# Fitting a minibinder to the biotin carboxyl carrier protein

The surface we are looking at is the exposed edge of a β-sheet, with a patch of hydrophobic side chains and a protruding turn beside it. It belongs to the biotin carboxyl carrier protein of a bacterial acetyl-CoA carboxylase. An 85-residue minibinder laid one strand along that edge and two helices around the turn.

Here is the target: MGTFYRASAPGEKPLVEVGQKVKPADVVCVIESMKIFTELRSDQGGTVIKILADDEEAVMKNQELIEIDID

And here is the starting binder: GGGAGPHTQIVRVPPDLPVKQMVAAHRNLIAQRRNLRRMAKSGAARRNRRQFRRDLREFRRDLREYRSHLRADPAAAARARKLLQ

Folding the sequences together gives this model.
Amino acid sequence: MGTFYRASAPGEKPLVEVGQKVKPADVVCVIESMKIFTELRSDQGGTVIKILADDEEAVMKNQELIEIDID
Amino acid sequence: GGGAGPHTQIVRVPPDLPVKQMVAAHRNLIAQRRNLRRMAKSGAARRNRRQFRRDLREFRRDLREYRSHLRADPAAAARARKLLQ
């Protein structure tokens, strides 16, 4: 029931890419519904292995979005 | 992916996010309505009332779809009902 975004705003570069290192609490994607934008953050530091949804894809609760190899 | 092990984290859509976003959207609609009551009658006020009505219809549609998903999943509906008691 929301839309998955790779970037914080239209036309901006993706927040993370495959192979990118992230720190705890780094923003990795945005979910939008009804004009409410919510940043999702990494719980732990690591390296992005896989992005499981496409930019602007409709997504549902509990849907897997990003896989991270933990340091 | 289903490769989640002791060294892998999966970022996923939080299960309560859709409800939280609906609550936030509803609060924004209430604030918009309050602002419209303070505005003088004008072309801008008329445009803002039309936008508010569109946003309210869209919110009601999304709420109906959310309820429909709960009905199509009896286990999730039972869990949601228990949480609301």

Every structure and change in binding we will discuss was computed, and none was measured. In each trial, a script made replacements in the binder, always starting from the best design so far.

## Trial 1: glutamine 9 to leucine, valine 11 to isoleucine, leucine 17 to histidine

The best design so far was predicted to bind far better than this variant, which had no reliable pose. The binder's Gln9 had hydrogen-bonded to the target's Ser42 and Asp43, something a leucine side chain cannot do. Its Val11 and Leu17 had covered hydrophobic patches, where polar histidine might sit poorly. We cannot separate these effects.

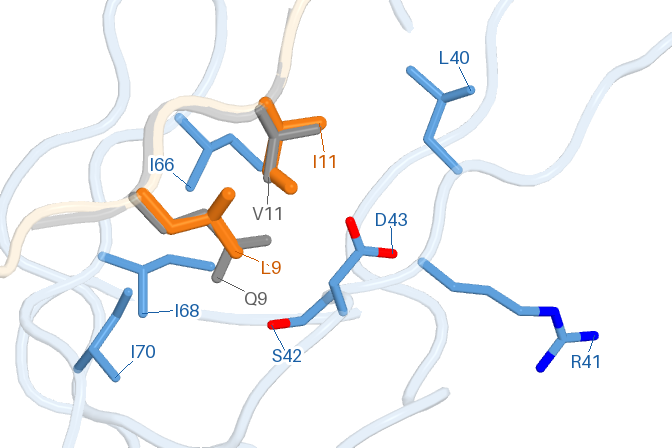
Valine 11 to isoleucine and glutamine 9 to leucine near the target's Leu40, Ser42 and Ile68, with old side chains gray, new ones orange and target residues blue. Throughout, dashed lines are the polar contacts of just the one model drawn; the text counts only contacts that most of the models share.

## Trial 2: glutamine 9 to phenylalanine, alanine 25 to leucine

These replacements decreased the predicted affinity. The binder's Phe9 kept its backbone bond to the target's Ile68 but gave up the hydrogen bonds to Ser42 and Asp43. In the first helix, Leu25 still touched the target's Met34 but lost Ile36. Extra bulk may have been poor compensation for those contacts.

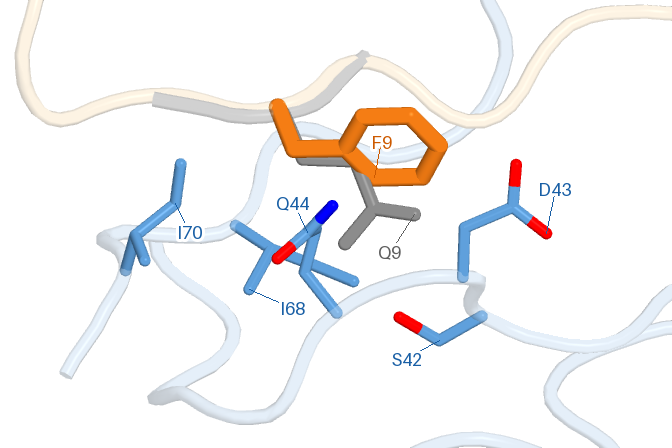
Glutamine 9 to phenylalanine beside the target's Ser42, Asp43 and Gln44.

## Trial 3: proline 14 to phenylalanine, glutamine 21 to aspartate

With this pair introduced, the modelled complex was weaker. The binder's Pro14, in the loop after the strand, had rested on the target's Leu40, and phenylalanine did not. Its Gln21 had hydrogen-bonded to the target's Thr38 and the backbone of Ile31 and Ile36. Aspartate, shorter and unable to donate hydrogen bonds, lost all three.

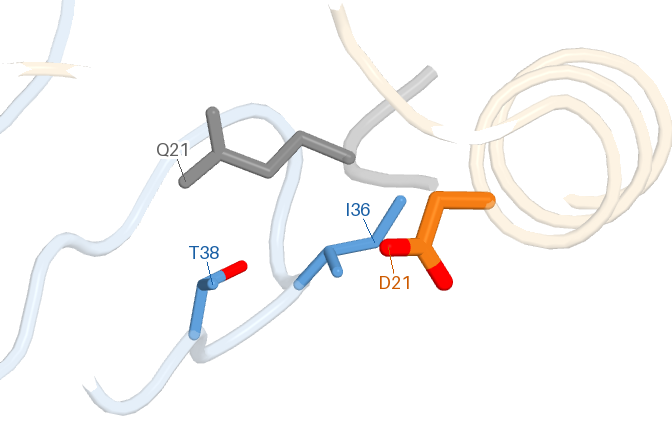
Glutamine 21 to aspartate by the target's Ile36 and Thr38, with the old binder laid onto the new pose.

## Trial 4: isoleucine 10 to glycine, asparagine 28 to glutamine

These replacements left predicted binding about the same. Glycine gave up the strand's packing against the target's Glu64 and Glu67, while the binder's longer Gln28 reached the target's Ile36. Either that packing mattered little, or gains elsewhere offset it.

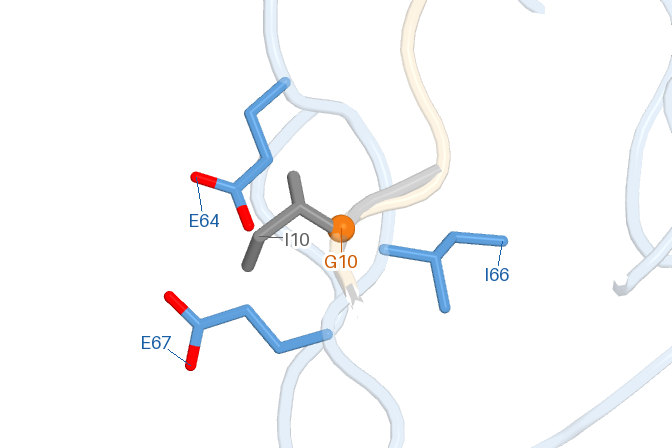
Isoleucine 10 to glycine opposite the target's Glu64, Ile66 and Glu67.

## Trial 5: arginine 47 to alanine, glutamate 65 to arginine

Afterwards, the complex showed essentially unchanged predicted binding. Neither original side chain had held a steady contact, and the binder's new Arg65, in the second helix, only grazed the target's Met1. That probably explains why even a charge reversal passed unnoticed.

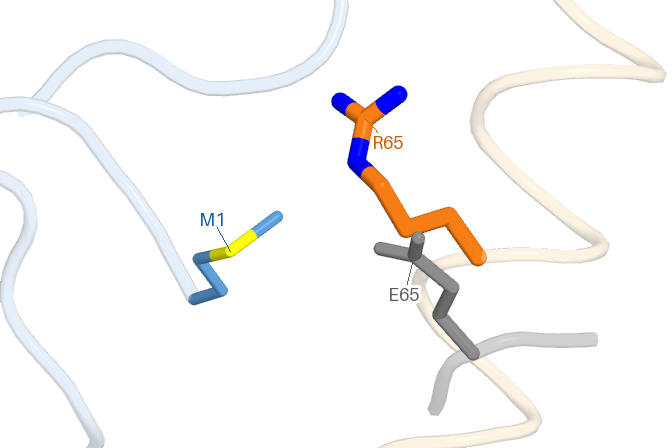
Glutamate 65 to arginine near the target's Met1.

## Trial 6: threonine 8 to serine, alanine 24 to serine

For this variant, predicted affinity declined steeply, and no dependable pose emerged. The binder's Thr8 had leaned on the target's Glu67, and its Ala24 on the target's Ile36. Serine might weaken the strand or put a hydroxyl against a hydrophobic neighbour, but such modest contacts hardly explain so large a fall.

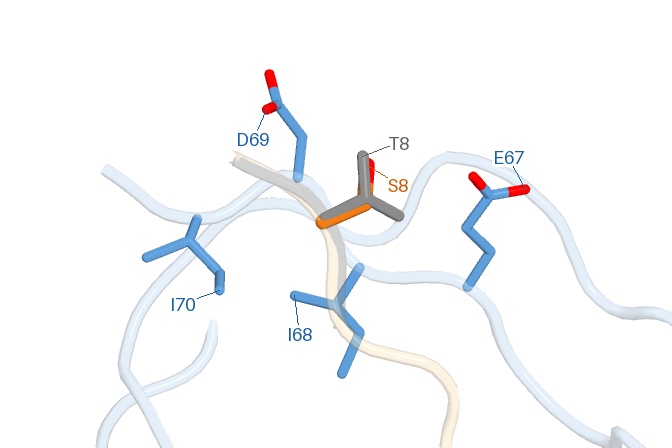
Threonine 8 to serine near the target's Glu67 through Ile70.

## Trial 7: glycine 1 to lysine, histidine 7 to lysine, proline 14 to valine

Of the two designs, the best design so far was much the better predicted binder. The variant could not be placed with confidence. The binder's Gly1 had scarcely met the target, and His7 had bonded through its backbone to the target's Ile70. Losing Pro14, which both stiffened the loop and covered the target's Leu40, was a plausible but unproven cause.

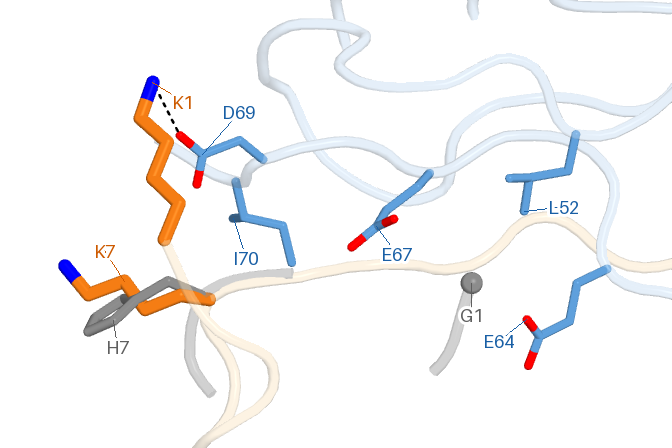
Histidine 7 to lysine and glycine 1 to lysine near the target's Glu67, Asp69 and Ile70.

## Trial 8: valine 11 to isoleucine, glutamate 65 to arginine, arginine 81 to phenylalanine

These changes did not appreciably alter the predicted affinity. The binder's Ile11 kept valine's contacts with the target's Val28, Leu40 and Ile66, and added Ile68. Its Arg65 again brushed the target's Met1, and position 81 stayed clear. So the pocket accepted isoleucine, which points to the other two replacements in trial 1.

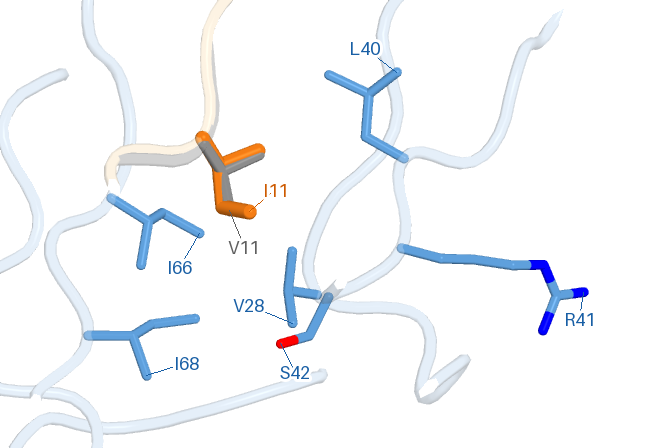
Valine 11 to isoleucine among the target's Val28, Leu40, Ile66 and Ile68.

## Trial 9: glutamine 21 to histidine, alanine 76 to glutamine

With these introduced, the modelled complex was about as tight as before. The binder's His21 kept hydrogen bonds to the target's Thr38 and Ile36 backbone, and exchanged the one to Ile31 for bonds to Ser33. Like glutamine, histidine can both donate and accept, which probably let it stand in. Position 76 remained peripheral.

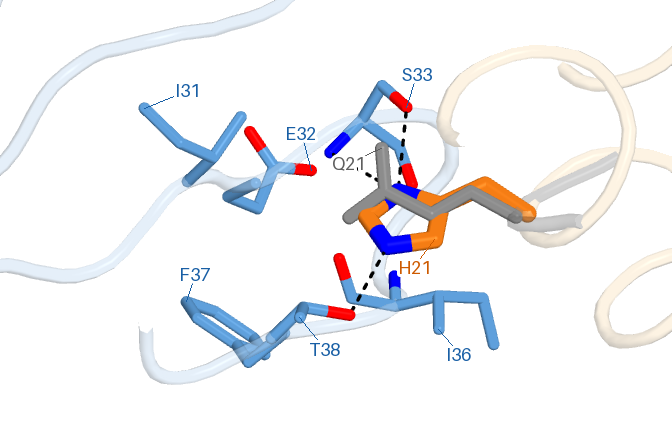
Glutamine 21 to histidine beside the target's Ser33, Ile36 and Thr38.

## Trial 10: valine 13 to glutamate, proline 18 to leucine, arginine 33 to lysine

Together, these boosted predicted binding, and the variant became the best design so far. The binder's Glu13 gave up packing on the target's Val59 and Leu65 but hydrogen-bonded to the backbone of Met1 and Lys61. Its Leu18 left the target's Lys61 and lay loosely near Met1, Ser33 and Met34, while Lys33 made no steady contact. Removing a proline may have let the first helix settle differently, but no single replacement could take the credit.

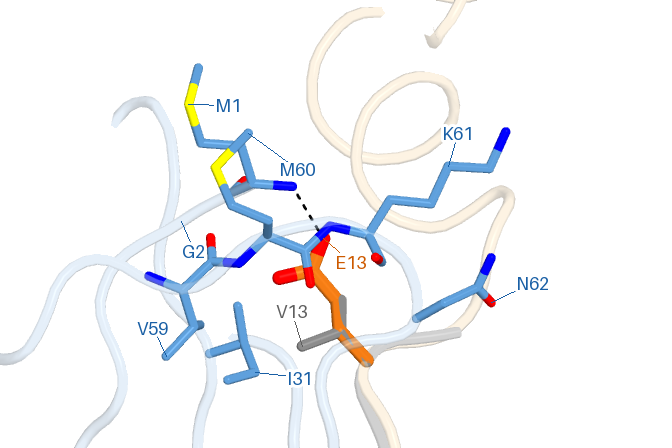
Valine 13 to glutamate near the target's Met1, Val59 and Lys61.

## Trial 11: glutamate 13 to valine, arginine 47 to leucine

Following these replacements, the complex showed improved predicted binding, and this became the best design so far, with Leu18 and Lys33 retained. Back at position 13, valine again packed on the target's Val59 and Leu65, suggesting that the previous gain had not needed glutamate. The binder's Leu47 stayed off the interface, though an indirect effect was possible. Its Asp62 also gained a salt bridge to the target's Lys35.

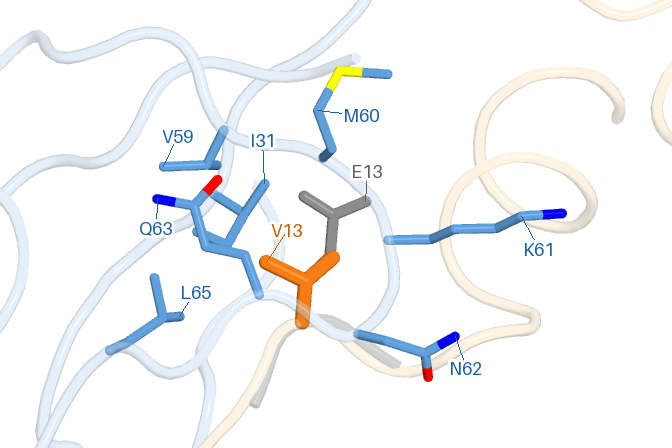
Glutamate 13 to valine beside the target's Val59, Met60 and Leu65.

## Trial 12: alanine 4 to proline, threonine 8 to phenylalanine

Here the predicted affinity held roughly steady. The binder's position 4 made no lasting contact. By now its Thr8 only skimmed the target, and phenylalanine did likewise near the target's Ile68 through Ile70, apparently finding no pocket to fill.

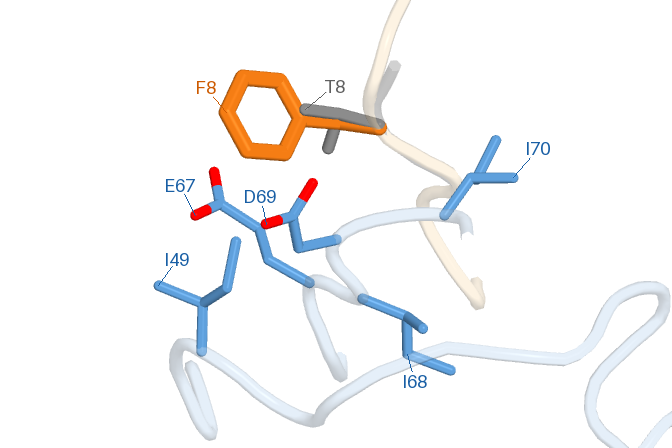
Threonine 8 to phenylalanine near the target's Ile68, Asp69 and Ile70.

## Trial 13: valine 11 to isoleucine, glutamine 21 to glutamate, glutamate 65 to glutamine

The best design so far was the better predicted binder of the two. The binder's Ile11 packed as it had when tolerated earlier. Its Glu21, however, lost all of glutamine's hydrogen bonds, as aspartate had. The length was now the same, so the missing donor or added charge seemed the likely problem. Gln65 also dropped a bond that glutamate had by then formed to the target's Met34 backbone.

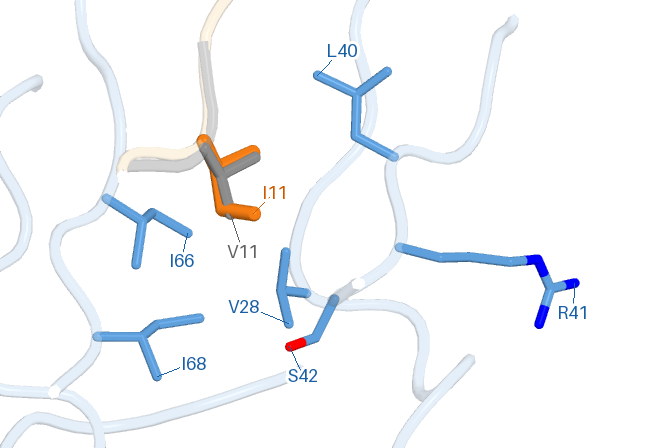
Valine 11 to isoleucine against the target's Val28, Leu40 and Ile68.

## Trial 14: glutamine 9 to histidine, proline 15 to phenylalanine, leucine 18 to lysine

These replacements greatly decreased the predicted affinity. The binder's His9 bonded to the target's Ser42 backbone but lost Asp43 and the packing on Ile68 and Ile70. Its Phe15 made little contact, and Val11 slipped off the target's Leu40. New hydrogen bonds from Lys18 to the target's Met1 and Ser33 evidently did not make up for the rest.

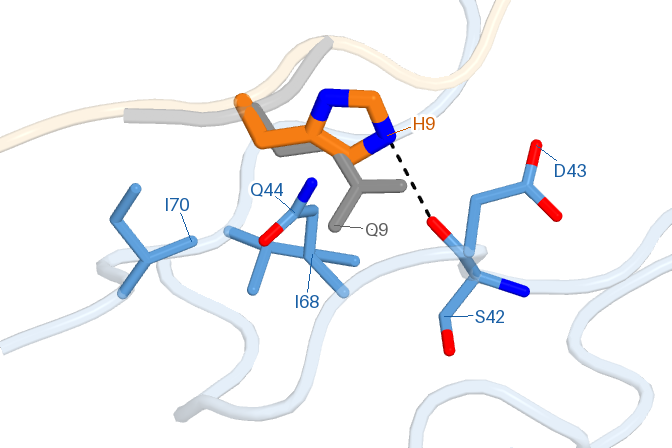
Glutamine 9 to histidine beside the target's Ser42, Asp43 and Gln44.

## Trial 15: arginine 12 to phenylalanine, valine 13 to glutamine

With this pair introduced, the modelled complex was far weaker. At the end of the binder's strand, Phe12 still touched the target's Glu64 but could not form arginine's salt bridge. Gln13 traded packing on the target's Leu65 for a bond to the Met60 backbone. Since a polar residue at 13 had been workable before, the lost salt bridge was the stronger suspect.

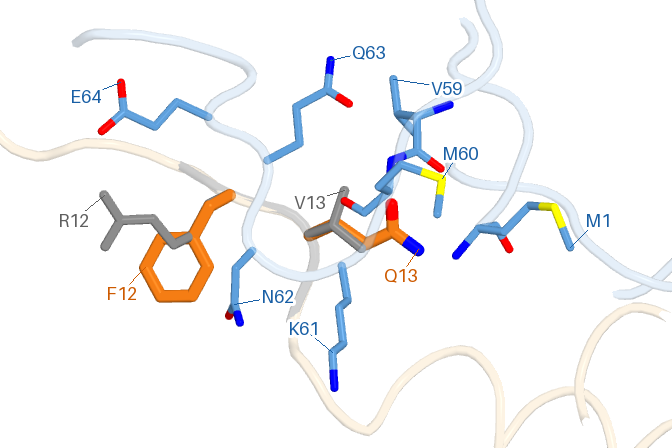
Valine 13 to glutamine and arginine 12 to phenylalanine near the target's Met60, Asn62 and Glu64.

## Trial 16: isoleucine 10 to tyrosine, valine 11 to serine

These changes sharply reduced predicted binding. The binder's Tyr10 kept its neighbours and added the target's Leu52. Ser11 kept its backbone bonds but lost all packing on the target's Val28, Leu40 and Ile66, and Gln9 lost its side-chain hydrogen bonds too. A small polar residue probably left that hydrophobic pocket unfilled, loosening the strand.

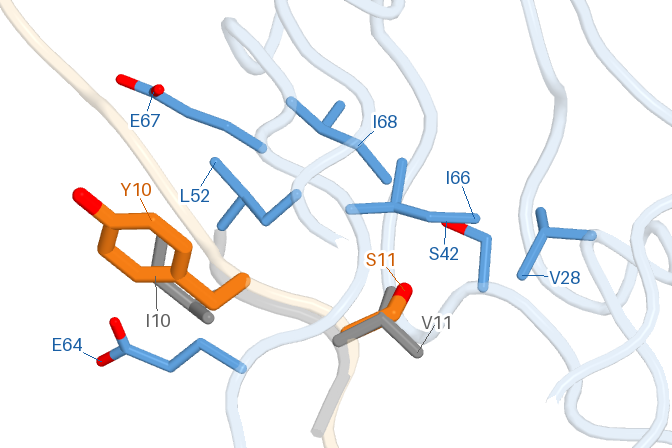
Valine 11 to serine and isoleucine 10 to tyrosine near the target's Val28, Leu52 and Ile66.

## Trial 17: glycine 3 to arginine, histidine 7 to serine

Following these replacements, predicted binding was practically unchanged. The binder's position 3 stayed out of contact, and Ser7 kept the bond to the target's Ile70. That bond ran from backbone to backbone, so it presumably did not need histidine.

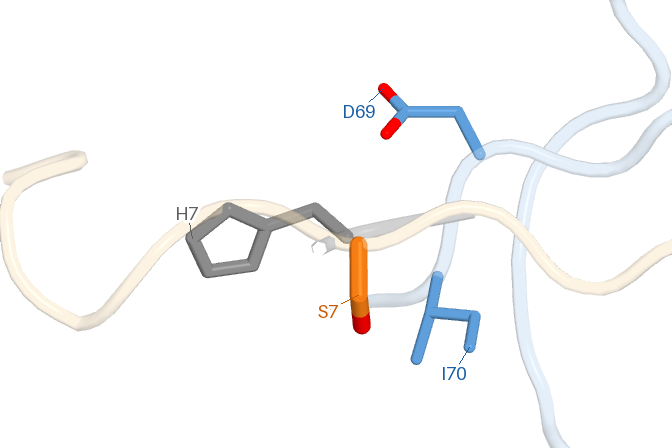
Histidine 7 to serine beside the target's Asp69 and Ile70.

## Trial 18: arginine 12 to tyrosine, leucine 17 to isoleucine

For this variant, predicted affinity declined markedly. The binder's Ile17 preserved leucine's contacts with the target's Ile31 and Thr38, whereas Tyr12 lost Glu64 entirely. A second aromatic at 12 had thus accompanied a large drop, strengthening the case for the salt bridge, although neither was tried alone.

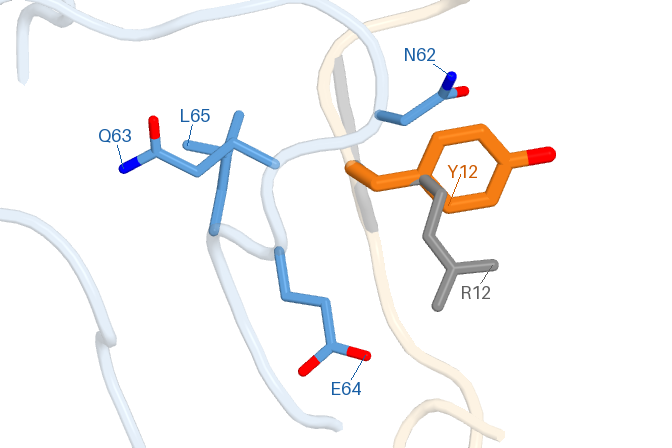
Arginine 12 to tyrosine near the target's Asn62 and Glu64.

## Trial 19: aspartate 16 to asparagine, histidine 69 to valine, alanine 75 to lysine

Neither this variant nor the best design so far was clearly the better predicted binder. The binder's Val69, in the second helix, kept histidine's packing on the target's Met34 but lost a hydrogen bond to Ser33, which therefore seemed dispensable. Positions 16 and 75 had no steady contact before or after.

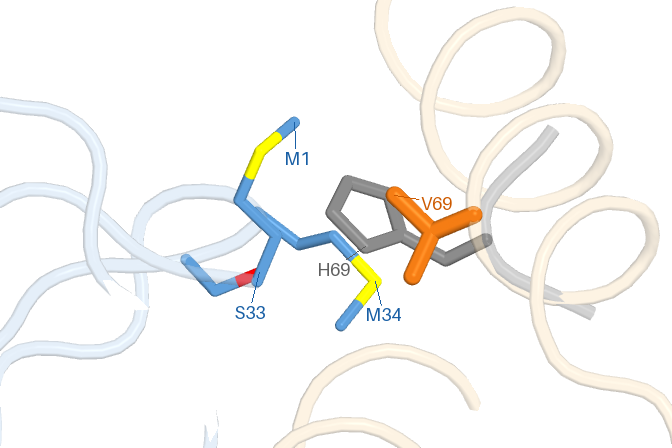
Histidine 69 to valine beside the target's Ser33 and Met34.

## What this target wants from a binder

The overall best design came from trial 11: GGGAGPHTQIVRVPPDLLVKQMVAAHRNLIAQKRNLRRMAKSGAARLNRRQFRRDLREFRRDLREYRSHLRADPAAAARARKLLQ

It carried proline 18 to leucine, arginine 33 to lysine and arginine 47 to leucine. Its interface was modelled with confidence, and it was predicted to bind far better than the start. None of the three packed firmly on the target, so the contacts did not readily explain the gain.

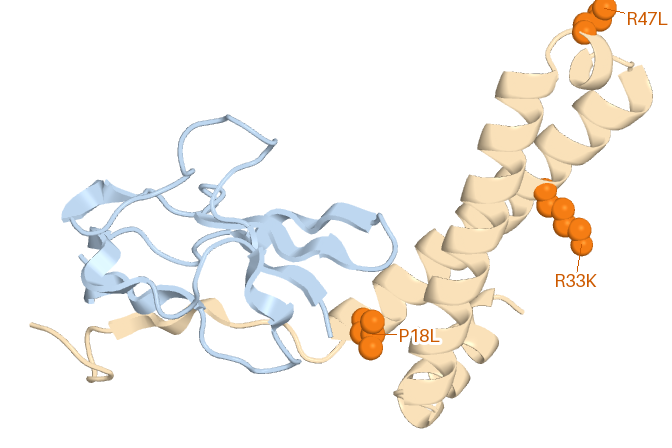
The final complex, with the target pale blue, the binder pale orange and the side chains that differ from the start as orange spheres.

So what did the predictions favor? First, they favored a strand paired with the target's edge from Asn62 to Ile70. Along it, the binder did best with glutamine at 9 for the target's Ser42 and Asp43, valine or isoleucine at 11 for the pocket around Val28, Leu40 and Ile66, and arginine at 12 for Glu64. Just beyond, valine at 13 covered the target's Val59 and Leu65, and proline at 14 covered Leu40.

Second, they favored helices enclosing the target's turn. That meant leucine at binder position 17 against the target's Ile31, a hydrogen-bond donor such as glutamine or histidine at 21, and alanines at 24 and 25 against the target's Ile36 and Met34. In the final model, the binder's Glu58 and Asp62 also paired with the target's Lys35.

Finally, the predictions argued against acids at binder position 21, aromatics at 12, serine at 11, and replacing Gln9 or Pro14. Because replacements always came in groups, each of those warnings remains an inference.